# Reading a nanobody interface, side chain by side chain

A tryptophan on a helix of the target lies at the centre of this binding site, with several nanobody side chains gathered around its broad indole ring. The target is a DUF3572 domain-containing protein from Devosia.

Target sequence: MPKTLELTSRSLGDLCLHQLAENPAQLAEFMTMTGYSPDALRRAAGGDGLDRGLIDYFAANEALLLTLCANNSFKPDDFMRVWARLNPAG

Starting nanobody (VHH): QLQLVESGGGLVQAGGSLRLSCTASGSTSVMGWFRQGPGKEREFVAVIILKGGFTYYVDSVKGRFTISRDNAKNTLYLQMNSLKSEDTAVYYCAARANIFDRDWYWGKGTRVTVSS

The predicted pose of the binder on its target:
Amino acid sequence: MPKTLELTSRSLGDLCLHQLAENPAQLAEFMTMTGYSPDALRRAAGGDGLDRGLIDYFAANEALLLTLCANNSFKPDDFMRVWARLNPAG
Amino acid sequence: QLQLVESGGGLVQAGGSLRLSCTASGSTSVMGWFRQGPGKEREFVAVIILKGGFTYYVDSVKGRFTISRDNAKNTLYLQMNSLKSEDTAVYYCAARANIFDRDWYWGKGTRVTVSS
């Protein structure tokens, strides 16, 4: 997201999915852990539910989170800011 | 059911320090602190993702508060330094057993009062 003012849940979800799509083993593990079939994943792409699931999955997987940060030139703190906004008190 | 027990609250003078503790009854993937001041809604304070150790803080406490975890004791800490009257609140420990859970488990809270 070279021109955005800040990272959003929508943009971060896209980046997470793109990283999985480029890494077949990572994508397969994600689908196994979440129960998405390839068709279900295609239909869910761009939706709030999948974005949240992707962001939660990467938050719990240090290597994925750090790789995402390095490939897209943002810091783990930027990722966690988005995660925190999605996980309010109530 | 995951149970959370906080301790460490009390009365402290402005500029002072206090350390809150929270012990969880089972495994957790995320733990954090929220607080509710007089007449206010519960607000986020700090969170730690246990597996990676990633943390995040609300701006008003950055540099003053430190969240940490003792994995051996299954205990979460919040070290609060340079306390201000605005930090007066009931502090709640919060946790999720699974990162995908939509709801937090909550402790009963521990009261922190910062006097001038």

All structures and binding outcomes here are computed, not measured. Numbering runs sequentially along each chain and follows no antibody scheme.

That tryptophan is target Trp83, initially surrounded by binder Val30, Val47, Ile49, Ile99 and Trp104. Beyond it, the target continues into a loop containing Asn87, Pro88 and Ala89. Each trial modifies the best design so far, called the reference, and is compared with it.

## Trial 1: R96Q

Binder Arg96, which rests against target Asn87 and hydrogen-bonds to it, becomes glutamine. Predicted binding with R96Q worsens sharply, and no reliable pose emerges. Glutamine can also form hydrogen bonds, but it may lack the reach or positive charge this position needs.

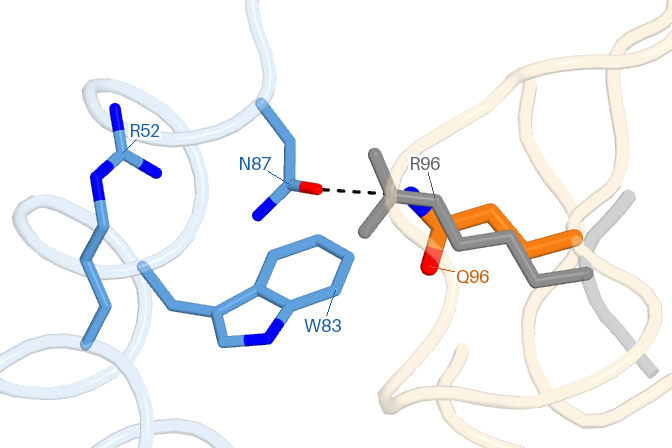
R96Q near target Arg52, Trp83 and Asn87, with the old side chain gray, the new one orange and target residues blue. The close-ups each come from a single predicted structure, whose polar contacts are dashed; the text follows the consensus of the predictions, so the two can differ.

## Trial 2: I49M

Methionine replaces binder Ile49, which lies against target Met80 and Trp83. Modelling I49M suggests poorer binding, with the new contacts uncertain. Both residues are hydrophobic, so shape probably matters: flexible methionine may fill this space less well than branched isoleucine.

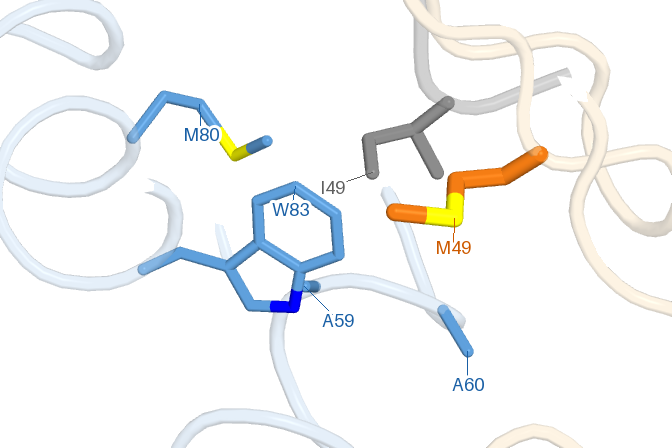
I49M beside target Ala59, Ala60, Met80 and Trp83.

## Trial 3: I99L

Binder Ile99, touching target Asp56, Ala60 and Trp83, becomes leucine. The binder bearing I99L is expected to stick far less well than the reference, and it cannot be placed with confidence. Leucine has the same volume but branches one carbon farther out, which may spoil a close fit.

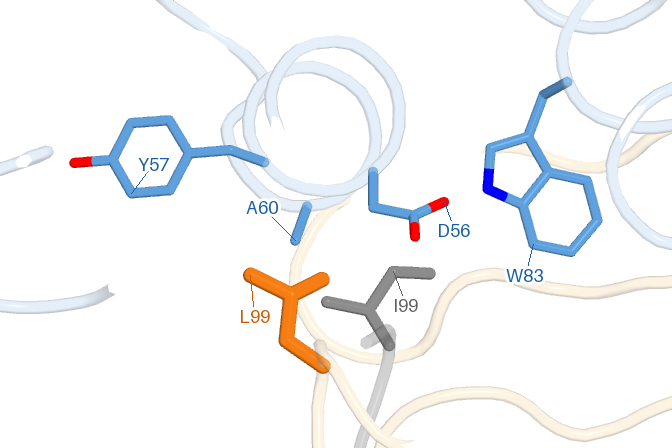
I99L among target Asp56, Tyr57, Ala60 and Trp83.

## Trial 4: F100N

Binder Phe100, whose ring covers target Gly53, Asp56 and Tyr57, gives way to asparagine. Where F100N is made, predicted affinity climbs, and the change is carried forward.

Asn100 only grazes target Asp56, while binder Ile99 gains contact with target Ala59. A small polar residue may suit the nearby aspartate better and let its neighbour settle. A large contact is not necessarily a helpful one.

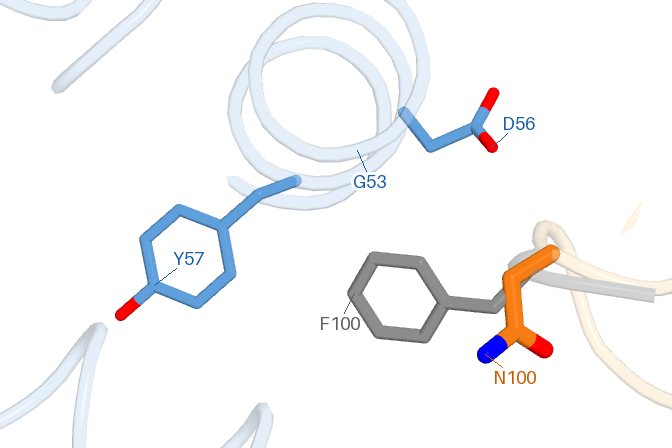
F100N facing target Gly53, Asp56 and Tyr57.

## Trial 5: G52Y

Tyrosine replaces binder Gly52, which just brushes target Glu62. Computed binding with G52Y worsens greatly, leaving no trustworthy pose. The ring may be too bulky for the space beside the target helix.

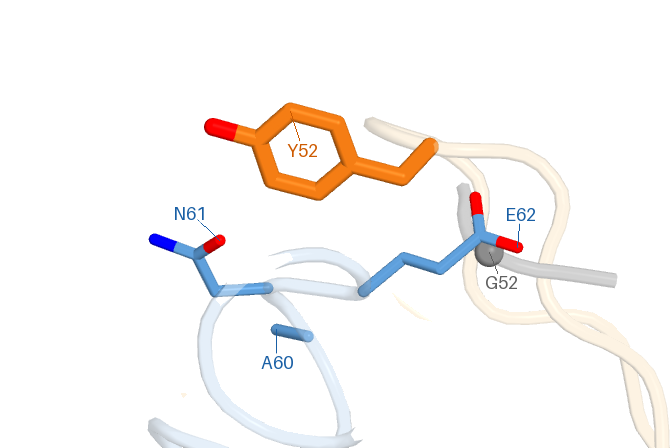
G52Y near target Ala60, Asn61 and Glu62.

## Trial 6: T55N+R102Q

Binder Thr55, in glancing contact with target Asp77 and Met80, becomes asparagine. Binder Arg102, which forms a salt bridge to target Asp56 but lies near the positive target Arg52, becomes glutamine.

Modelling the pair suggests much poorer binding, without a dependable structure. Losing the salt bridge could outweigh any relief from repulsion, but the two changes cannot be judged separately.

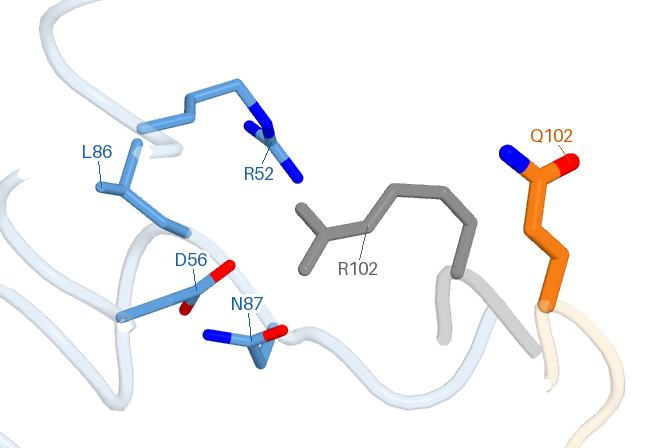
R102Q, laid onto the earlier design's pose, with target Arg52, Asp56, Leu86 and Asn87.

## Trial 7: K51A

Binder Lys51, which scarcely meets target Ala60, is shortened to alanine. The binder bearing K51A is predicted to stick better than the reference and takes its place. Ala51 now sits against target Ala60. A methyl group probably suits this small nonpolar spot better than a long, charged chain.

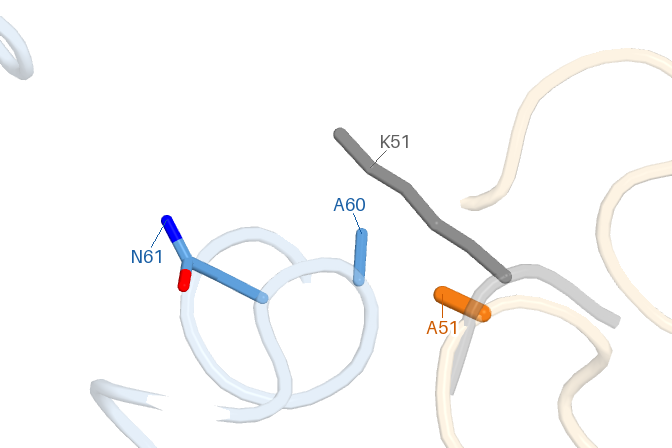
K51A beside target Ala60 and Asn61.

## Trial 8: F54Y+T55N

Binder Phe54, nestled among target Glu62, Leu65, Leu66, Pro76 and Met80, becomes tyrosine. Binder Thr55, skimming target Asp77 and Met80, becomes asparagine. With both changes, expected affinity falls steeply, and the pose is unresolved.

Burying a hydroxyl in a mostly hydrophobic pocket could be costly. However, T55N also appears in trial 6, so it might account for both losses.

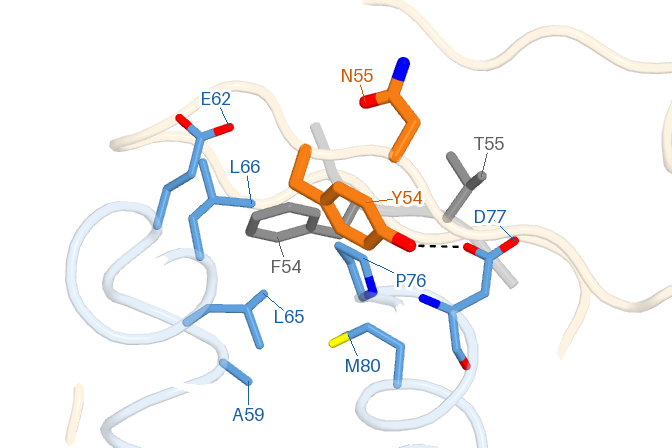
F54Y+T55N with target Glu62, Leu65, Leu66, Pro76, Asp77 and Met80.

## Trial 9: G52S

Binder Gly52, still at the fringe of target Glu62, becomes serine. Predicted binding with G52S improves greatly, making this the reference.

Ser52 hydrogen-bonds to the backbone of target Ala59 and contacts target Ala60 and Glu62. Binder Ile49 gains target Ala60 and binder Phe34 picks up target Pro88, while binder Ile99 loses target Ala59 and Ala60. Serine seems to supply an anchor where tyrosine is too large to fit.

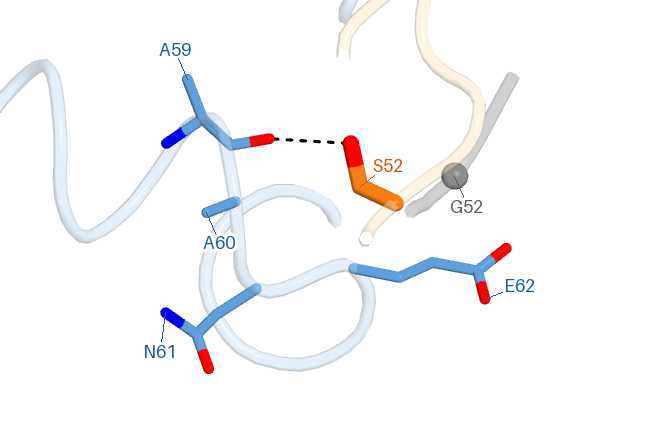
G52S alongside target Ala59, Ala60, Asn61 and Glu62.

## Trial 10: R102Y

Tyrosine replaces binder Arg102, which now leans on the similarly charged target Arg52. Modelling R102Y suggests far poorer binding and yields no credible placement. These contacts do not explain the loss, since removing repulsion should help. The earlier salt bridge to target Asp56 hints that the charge is useful.

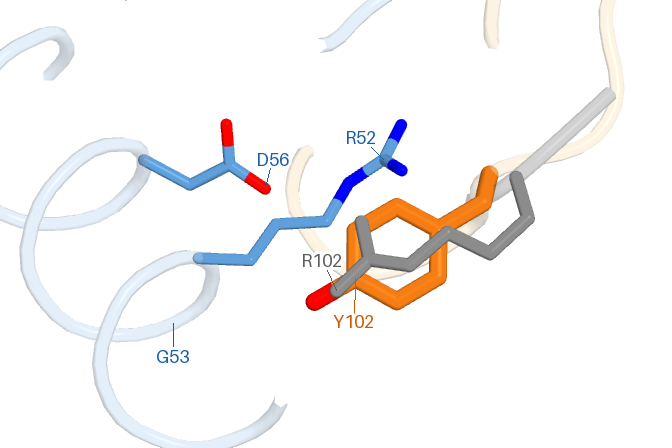
R102Y near target Arg52, Gly53 and Asp56.

## Trial 11: S29A

Binder Ser29, which has no consistent contact with the target, becomes alanine. The binder bearing S29A is expected to stick about as well as the reference, which keeps its serine. Ala29 also makes no lasting contact, the likely reason it matters so little.

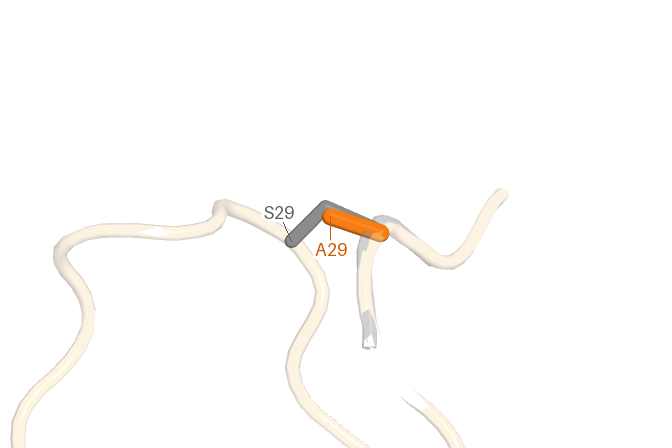
S29A, with no target residue close enough to draw.

## Trial 12: F54I

Isoleucine replaces binder Phe54 in the pocket of target Glu62, Leu65, Leu66, Pro76 and Met80. Where F54I is made, computed affinity is roughly preserved, and the reference retains Phe54.

Ile54 holds on to target Glu62, Leu65 and Met80 but no longer reaches Leu66 or Pro76. This pocket apparently accepts hydrophobic bulk without requiring an aromatic ring.

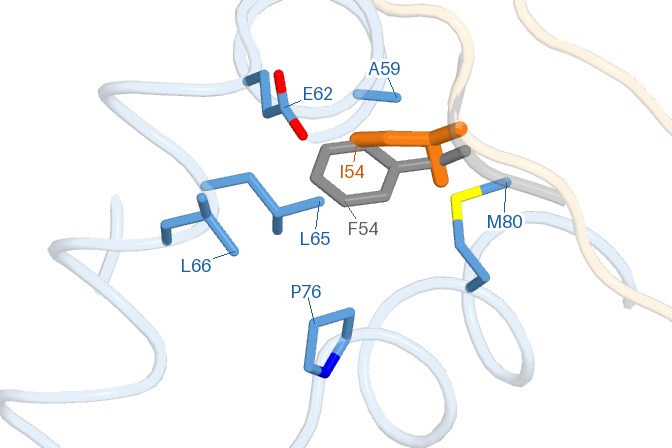
F54I among target Glu62, Leu65, Leu66, Pro76 and Met80.

## Trial 13: I49V

Binder Ile49, now spanning target Ala59, Ala60, Met80 and Trp83, becomes valine. Modelled binding with I49V worsens severely.

Val49 reaches only target Ala60, and binder Trp104 loses its contact with target Trp83. Removing a single carbon seems to loosen the surrounding core. Together with the methionine result, this suggests that both length and branching matter.

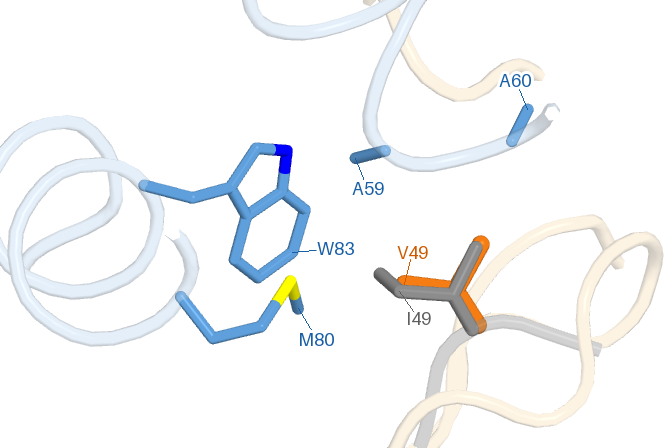
I49V facing target Ala59, Ala60, Met80 and Trp83.

## Trial 14: S52R+R96H

Binder Ser52, hydrogen-bonded to the target Ala59 backbone and touching Ala60 and Glu62, becomes arginine. Binder Arg96, hydrogen-bonded to target Asn87, becomes histidine.

The calculation suggests much poorer binding, with no settled pose. Arginine may crowd the serine's niche and histidine may fall short of the target loop, though either change alone could be responsible.

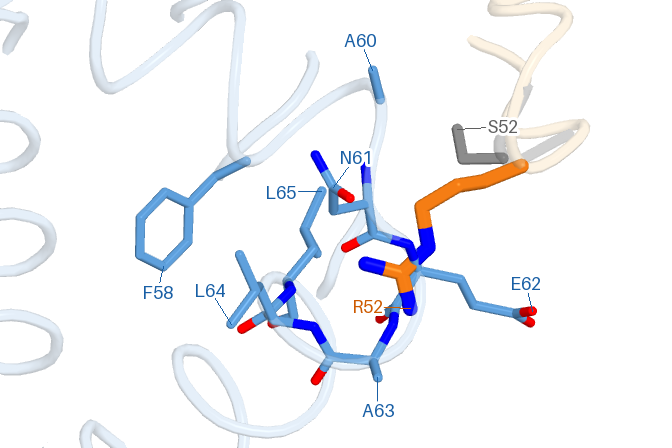
S52R, laid onto the earlier design's pose, with target residues including Ala60, Asn61 and Glu62.

## Trial 15: F54L+W104A

Leucine replaces binder Phe54 in its pocket around target Leu65 and Met80. Alanine replaces binder Trp104, which lies against target Trp83 and hydrogen-bonds to the backbone of target Asn87 and Pro88.

This binder is predicted to stick far less well than the reference, and its position is uncertain. Because position 54 tolerates isoleucine, losing the tryptophan is the likelier cause, but neither change is tested alone.

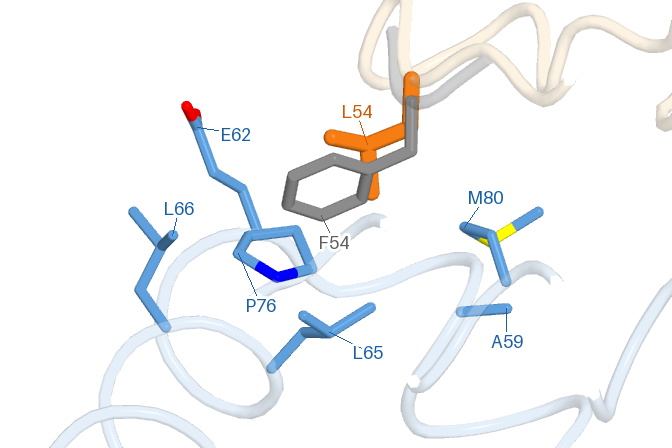
F54L, laid onto the earlier design's pose, with target Glu62, Leu65, Leu66, Pro76 and Met80.

## Trial 16: R96K+N100S

Binder Arg96, the hydrogen-bond partner of target Asn87, becomes lysine, and binder Asn100, grazing target Asp56, becomes serine. With R96K+N100S, predicted affinity climbs, and both changes are kept.

Lys96 preserves the bond to target Asn87 and adds contact with target Trp83, while Ser100 remains marginal to target Asp56. Lysine's carbon chain lying against the indole could explain the gain, although serine may contribute too.

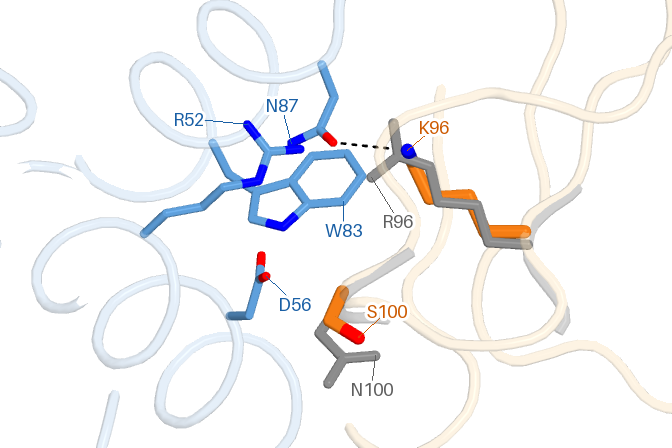
R96K+N100S with target Arg52, Asp56, Trp83 and Asn87.

## The resulting design

The best design overall comes from trial 16. It carries K51A+G52S+R96K+F100S relative to the start and is predicted to bind far better, with a confidently modelled interface.

Final sequence: QLQLVESGGGLVQAGGSLRLSCTASGSTSVMGWFRQGPGKEREFVAVIILASGFTYYVDSVKGRFTISRDNAKNTLYLQMNSLKSEDTAVYYCAAKANISDRDWYWGKGTRVTVSS

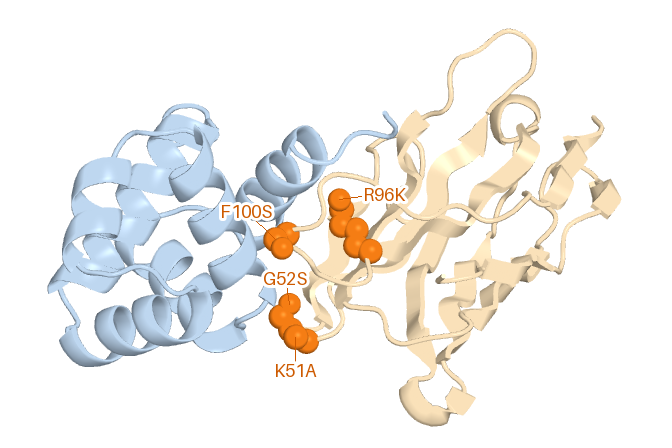
The whole final complex, with the target pale blue, the binder pale orange and side chains that differ from the start as orange spheres.

## What this target wants

The predictions favor a closely fitted hydrophobic core around target Met80 and Trp83, with isoleucine at binder positions 49 and 99 and probably tryptophan at 104. Binder position 54 accepts phenylalanine or isoleucine. Binder Tyr56 hydrogen-bonds to target Arg81 and binder Lys62 forms a salt bridge with target Asp77, though neither is varied.

Near target Ala59 and Ala60, small binder residues fare best: alanine at 51 for packing and serine at 52 for a hydrogen bond to the target backbone. The models also favor a long, positive donor at binder 96 facing target Asn87, a small polar residue at binder 100, and arginine at binder 102.

On the binder, they argue against bulky rings at 52 and 100, glutamine at 96, tyrosine at 102, and even seemingly conservative replacements for the two core isoleucines.